The target was a polyketide cyclase from an unclassified Marinomonas.

Target sequence: MMNIAISVEINTPIKDVWHDMATDFPNIANWYSPVVKSYELPHTPRLSGAPCSGRVCEFTQDEMGLKAAERITQYDEGNKRLEVEVDIINTHSIAMIRGNHASFQLSEISPARTLLIFRAKPELKLLGRVLSPLLQMTLCSQFMDMLNAFKQYSEGLKRAF

Starting minibinder sequence: SKEKIKEFAKQLLFEFSIMNYYIHKDIKRRIEESDDGDEENNKMIKLLIKIRIALSIIMLSIYYIYLQ

This is the structural model for those sequences.
């Protein structure tokens, strides 16, 4: 099983980072350009305390194109931890990956600085298993691009009183 | 069928092009962060260049299949 762990430091208070990442979970299209459209995951029971059941991320303009359905499987506001199970819709358009299990963990560095730790356990198709060392390197880079985009978004937001 | 083979080739080209792009980014980053005395990093750069060349050759072969 492939395991990826990466992190980024965000110059934003932890409560604000948690709002941007977890409370506002479905709005990933606002900050991550590969996602052209995102919305709350429909027809799925919400965990107690969670702001939504999950999100759908659309990567193409085609309604029958590549999508990721991300279901929240753990939501712990006290410990600032979010876990999701990612299912790839229209998986025939992806040769190497079937799905993913991901976690987002926040830790306070200081009152104005937050550490975001992202972990992923991609589910690999056969070709992905054969090419796993190379795939792991390129997936790490892709996820790091995502975290840096989130960092810039969260640091750039104007906060209302 | 010929159409299914073309769809698979298109799928592989897409996935391999993404991998090729991120290998290029990693090579560029390692060159920018390296000095001439970092033997382990220089060995990795050379390996990644070889992998990228091999991947590019594979992608050309797949593209030929797609054009059929």

All structures and binding effects described here were computed, and only experiment could confirm them.

The first candidate carried L48→A, and its predicted engagement of the target was reduced relative to the parent, the best design so far. L48, on the binder's second helix, had rested against the target's M137. With alanine there, no reliable bound pose emerged, which suggested that this hydrophobic contact needed a longer side chain.

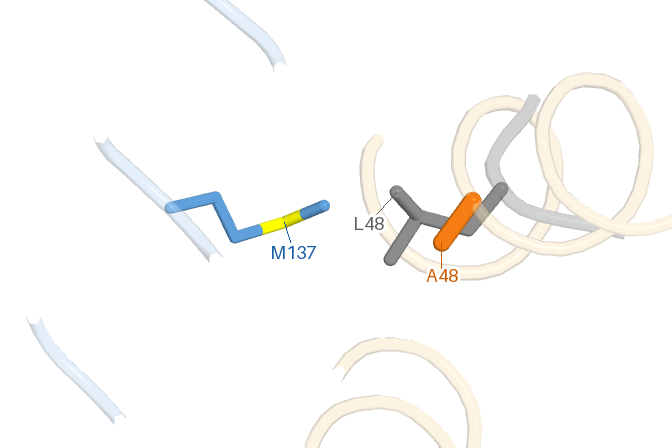
L48→A beside the target's M137, with the old side chain in gray, the new one in orange and target residues in blue. Throughout, dashed lines are the polar contacts of just the one model drawn; the description keeps to bonds found in a majority of the models.

When E15→P and M19→E were introduced together, the computed verdict was impaired binding. On the binder's first helix, E15 had lain along the target's I94–M96 loop, and M19 had nestled among the target's M96, L134, L135 and T138. The candidate could not be placed with confidence. Proline disrupts helices and glutamate is costly to bury, so either could have been responsible.

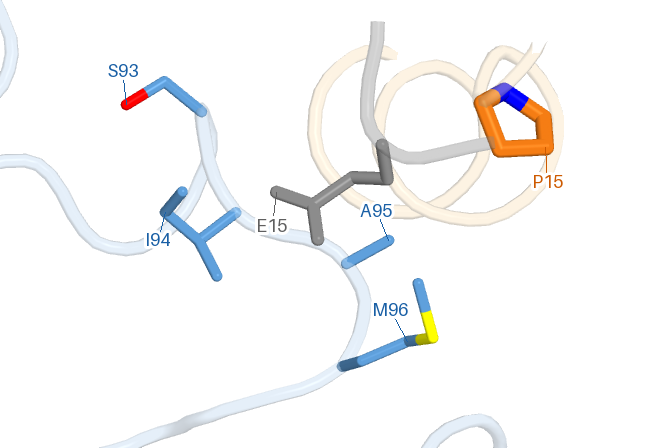
E15→P, overlaid on the parent's pose, with the target's S93, I94, A95 and M96.

Taken as a pair, K25→L and I51→W appeared to disfavor binding in the prediction. K25 had formed a salt bridge with the target's D145, while I51, on the second helix, had touched the target's L134. Leucine could not supply the charge and tryptophan may have been too bulky, but the pose became uncertain and the two effects could not be separated.

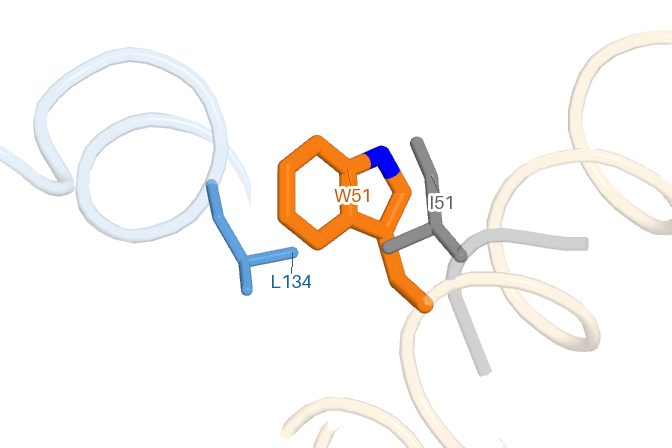
I51→W beside the target's L134.

The candidate with Y22→R and L48→F, modelled with the target, was seemingly a weaker binder. Y22, on the first helix, had covered the target's T138, S141 and Q142 and hydrogen-bonded to its D145. Arginine might in principle have paired with that aspartate, and phenylalanine kept a hydrophobic group available for the target's M137, yet the combination gave no dependable pose.

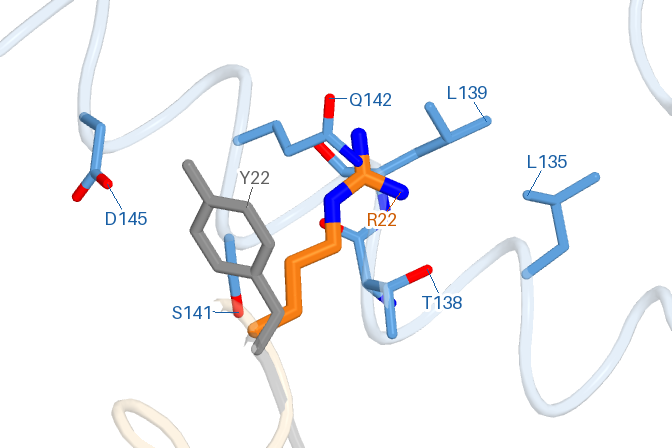
Y22→R, overlaid on the parent's pose, with the target's L135, T138, L139, S141, Q142 and D145.

As for Q11→A, predicted binding improved. This first-helix glutamine had hydrogen-bonded to the backbone of the target's H92 and packed against its S93, I94 and A95. Alanine gave up the bond but kept the packing, while the binder's F8 and L12 gained contacts with the target's A95 and L127, respectively. A smaller side chain probably let the helix settle closer. This candidate became the parent.

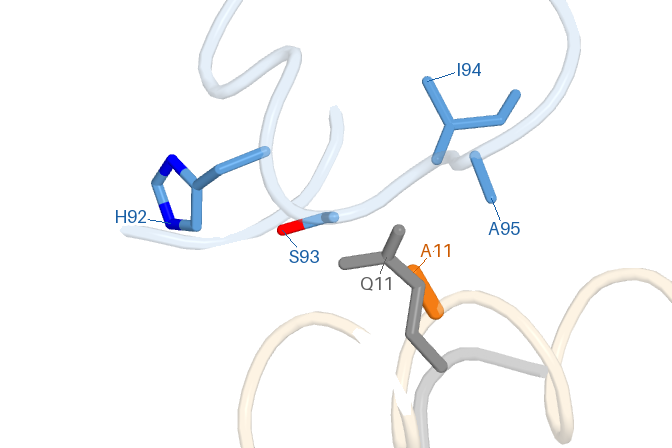
Q11→A with the target's H92, S93, I94 and A95.

F16→M reduced predicted engagement relative to the new parent. The phenylalanine ring, on the first helix, had lain against the target's M96 and L131, whereas methionine only grazed M96. Hydrophobicity alone seemed insufficient, and the breadth of the ring was probably what spanned this patch.

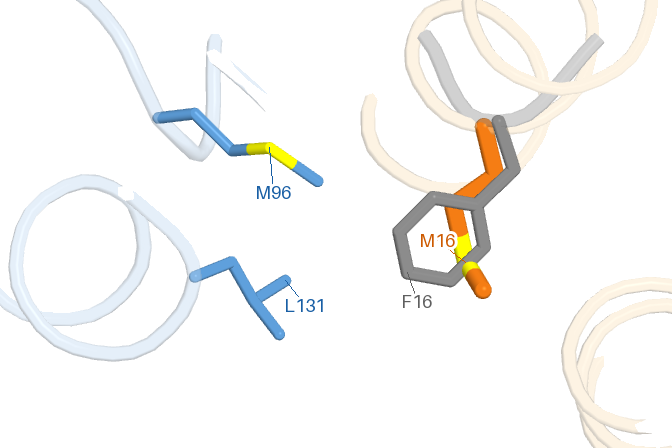
F16→M with the target's M96 and L131.

With Y22→L, the computed verdict was impairment. Tyrosine had stretched along the target's helix from T138 to D145, and the leucine candidate had no well-defined pose. Leucine offered neither a flat ring nor a hydrogen-bonding group, both plausibly useful on this polar surface.

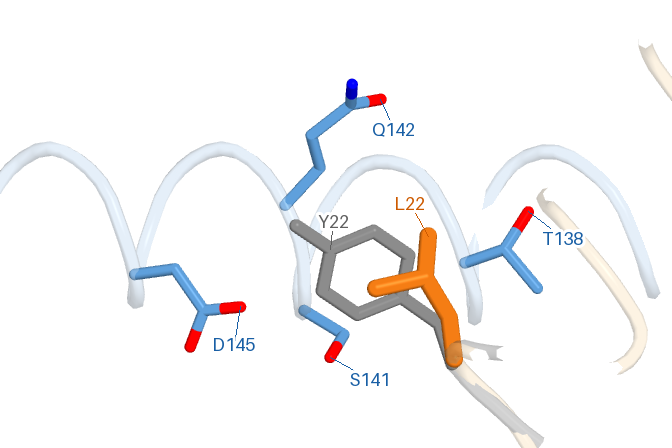
Y22→L with the target's T138, S141, Q142 and D145.

Together, E7→W and Y22→Q appeared to disfavor binding strongly in the model. E7, early in the first helix, had rested on the target's H92. Tryptophan added bulk there, while glutamine kept polarity at binder position 22 but lacked the ring. No convincing complex emerged, and neither mutation could be blamed individually.

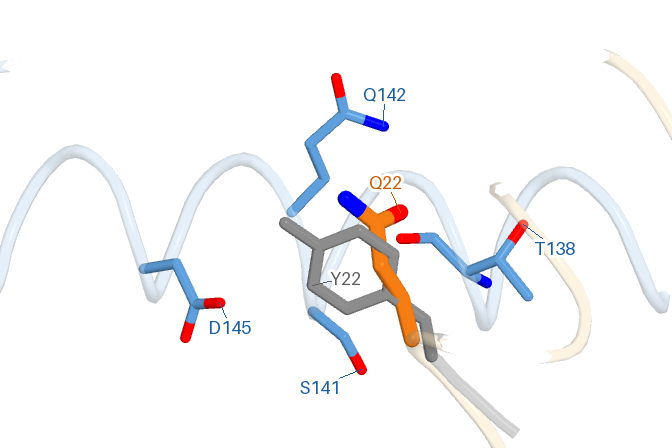
Y22→Q, overlaid on the parent's pose, with the target's T138, S141, Q142 and D145.

The E15→D candidate was modelled as a stronger binder. Like glutamate in the parent, aspartate packed against the target's I94, A95 and M96 and hydrogen-bonded to the backbone of A95 and M96. The binder's F14 gained a contact with the target's I94, although F8 and L12 lost those they had acquired. The shorter side chain may have held the same bonds with less flexibility to surrender. The mutation was carried forward.

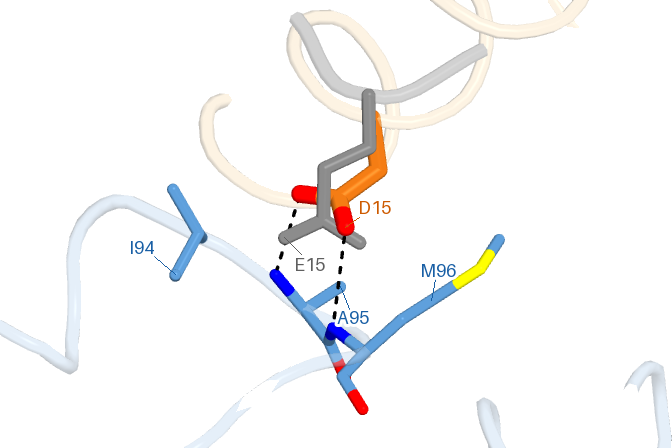
E15→D with the target's I94, A95 and M96.

In the case of F8→Y with L12→V, predicted binding improved. In the parent's first helix, F8 had made no lasting contact and L12 had only brushed the target's A95 and L127. Valine now packed against both, and tyrosine touched them lightly. The contacts pointed to a better fit for the compact valine, but neither mutation was tested alone. Both were retained.

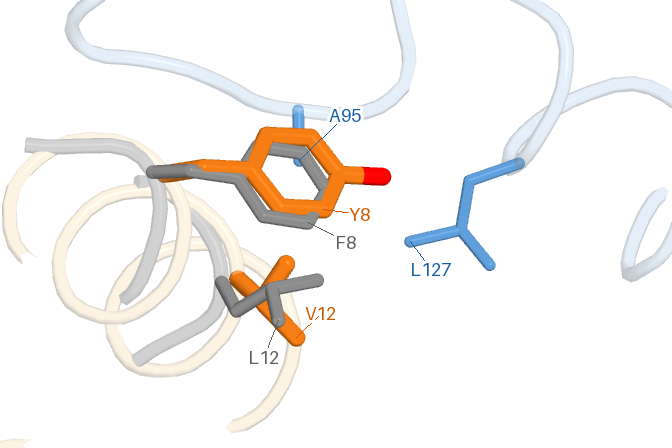
L12→V and F8→Y with the target's A95 and L127.

A11→I sharply reduced predicted engagement. Isoleucine still met the target's S93, I94 and A95, but the binder's V12 lost its contact with A95, and its F14 came away from I94. The branched side chain probably propped the helix away from the loop, consistent with the earlier gain when glutamine gave way to alanine.

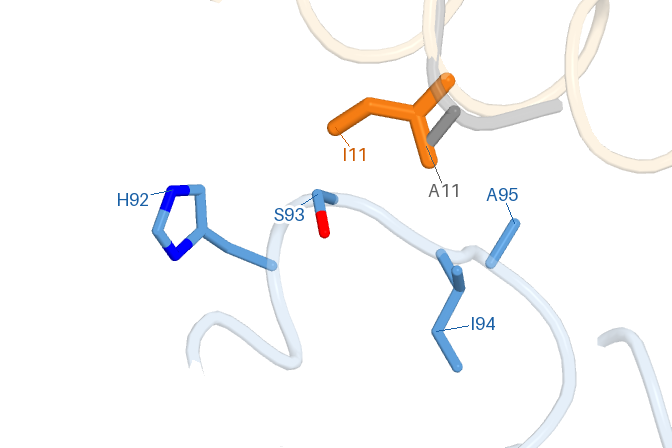
A11→I with the target's H92, S93, I94 and A95.

When S17→G was introduced, the computed verdict was essentially no change. Neither residue made a steady contact with the target from this first-helix position, and glycine's usual cost to helix stability was not evident. The parent kept its serine.

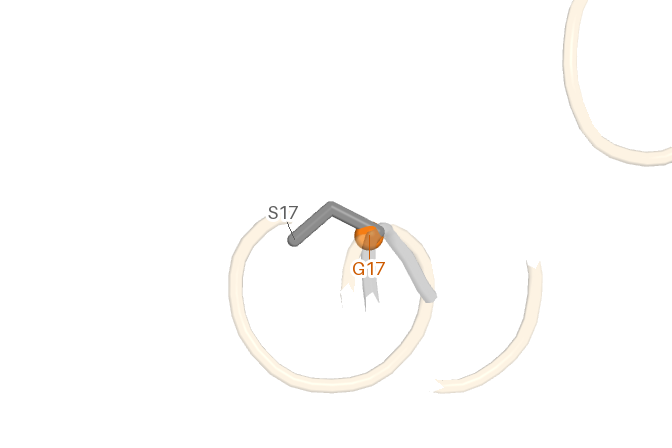
S17→G, with no target residue near enough to be drawn.

Taken on its own, Y22→S appeared to weaken modelled binding. Serine still touched the target's T138, but the packing against S141 and Q142 and the hydrogen bond to D145 were gone. A hydroxyl on so short a side chain apparently could not substitute for the ring's reach.

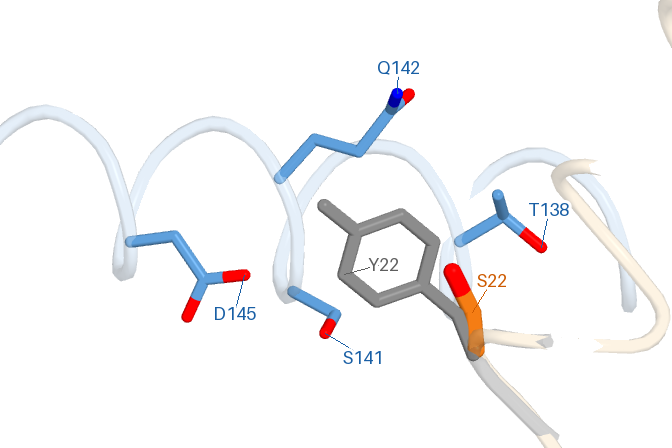
Y22→S with the target's T138, S141, Q142 and D145.

The F16→A candidate, modelled in the complex, seemed a weaker binder. In this parent, phenylalanine had bridged the target's M96, L127 and L131, and alanine held on to none of them. Along with the methionine result, this suggested that the patch needed a large, broad hydrophobic group.

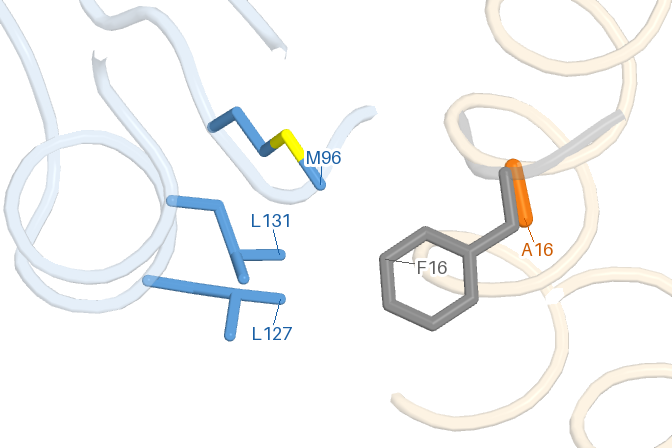
F16→A with the target's M96, L127 and L131.

As for D15→I, predicted binding suffered greatly. Aspartate had hydrogen-bonded to the backbone of the target's A95 and M96, and with isoleucine no trustworthy pose was found. Although the loop's side chains were nonpolar, its exposed backbone probably required a polar partner.

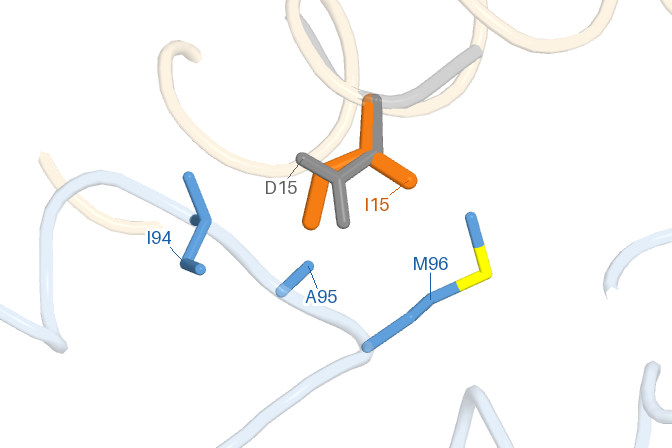
D15→I, overlaid on the parent's pose, with the target's I94, A95 and M96.

Y22→H with D26→V increased predicted engagement relative to the parent. Histidine preserved the packing against the target's T138, S141 and Q142, and hydrogen-bonded to S141 instead of D145. One helical turn along, aspartate had scarcely reached the target's M137, whereas valine packed against it, a more natural partner for methionine. Histidine, alone among the replacements tried for Y22, combined a ring with hydrogen bonding, but valine may have supplied some or all of the gain. Both mutations passed into the parent.

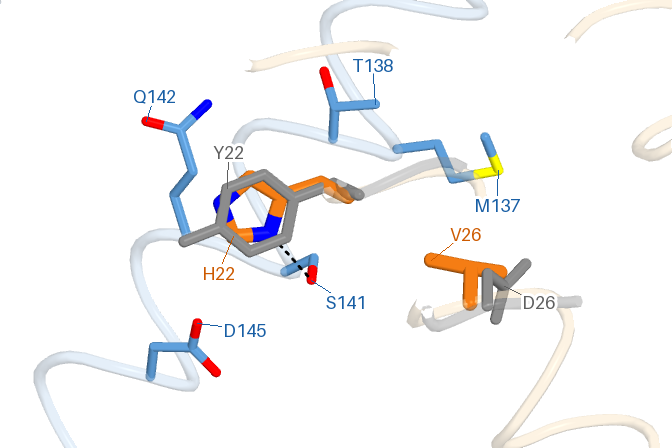
Y22→H and D26→V with the target's M137, T138, S141, Q142 and D145.

With D15→S and M19→L, the computed verdict was severe impairment, and the pose was unresolved. Serine lacked the carboxylate that had engaged the backbone of the target's loop. Leucine, though hydrophobic, may have fitted less well than flexible methionine among the target's M96, L134, L135 and T138. Their separate contributions remained unknown.

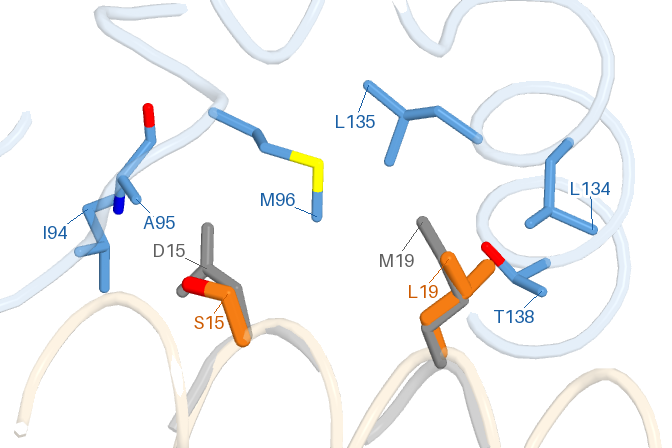
M19→L and D15→S, overlaid on the parent's pose, with the target's I94, A95, M96, L134, L135 and T138.

By itself, F14→Y appeared neutral for predicted binding. Tyrosine kept this first-helix position's contact with the target's I94 and also reached L66 in another target loop. The added contact brought no clear benefit, and phenylalanine stayed.

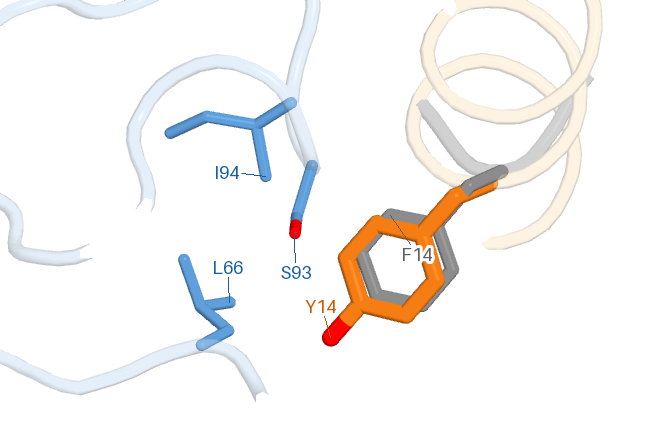
F14→Y with the target's L66, S93 and I94.

The D15→L candidate was modelled as a far weaker binder and had no reliable pose. Leucine resembled aspartate in shape but could not hydrogen-bond through its side chain to the backbone of the target's A95 and M96. As with isoleucine, the loss of polar chemistry was the likely cause.

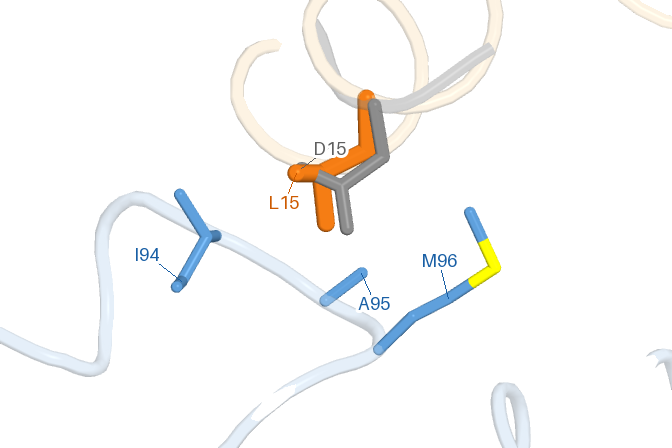
D15→L, overlaid on the parent's pose, with the target's I94, A95 and M96.

The best design overall carried F8→Y, Q11→A, L12→V, E15→D, Y22→H and D26→V. It was predicted to bind far better than the starting design, with a confidently modelled interface.

Final sequence: SKEKIKEYAKAVLFDFSIMNYHIHKVIKRRIEESDDGDEENNKMIKLLIKIRIALSIIMLSIYYIYLQ

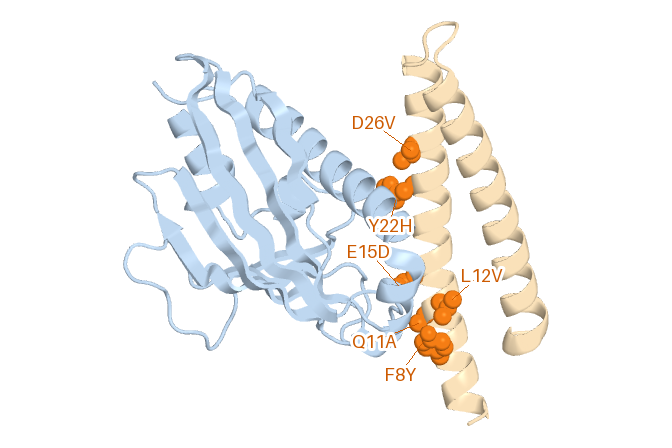
The whole final complex, with the target in pale blue, the binder in pale orange and the side chains that differ from the start as orange spheres.

The predictions favored a binder whose first helix lay close against the target's S93–M96 stretch. That meant a small residue at binder position 11 and a carboxylate at 15, preferably aspartate, to engage the backbone of the target's A95 and M96. Beside them, the target's hydrophobic surface was best served by phenylalanine at binder position 16 and by valine at 12, the latter introduced with tyrosine at 8. The binder's M19, I23 and I51 gathered around the target's L134, and its V26 and L48 met the target's M137. At the polar end, the models favored a hydrogen-bonding ring at binder position 22 and retained the salt bridge from the binder's K25 to the target's D145. Support for M19, K25, V26 and I51 came only from paired mutations, and I23 was never varied.

The changes to avoid, by these predictions, were bulk at binder position 11, aliphatic residues at 15, loss of the ring at 16 or 22, and truncation at 48. Positions 14 and 17 tolerated the substitutions tried but gained nothing from them.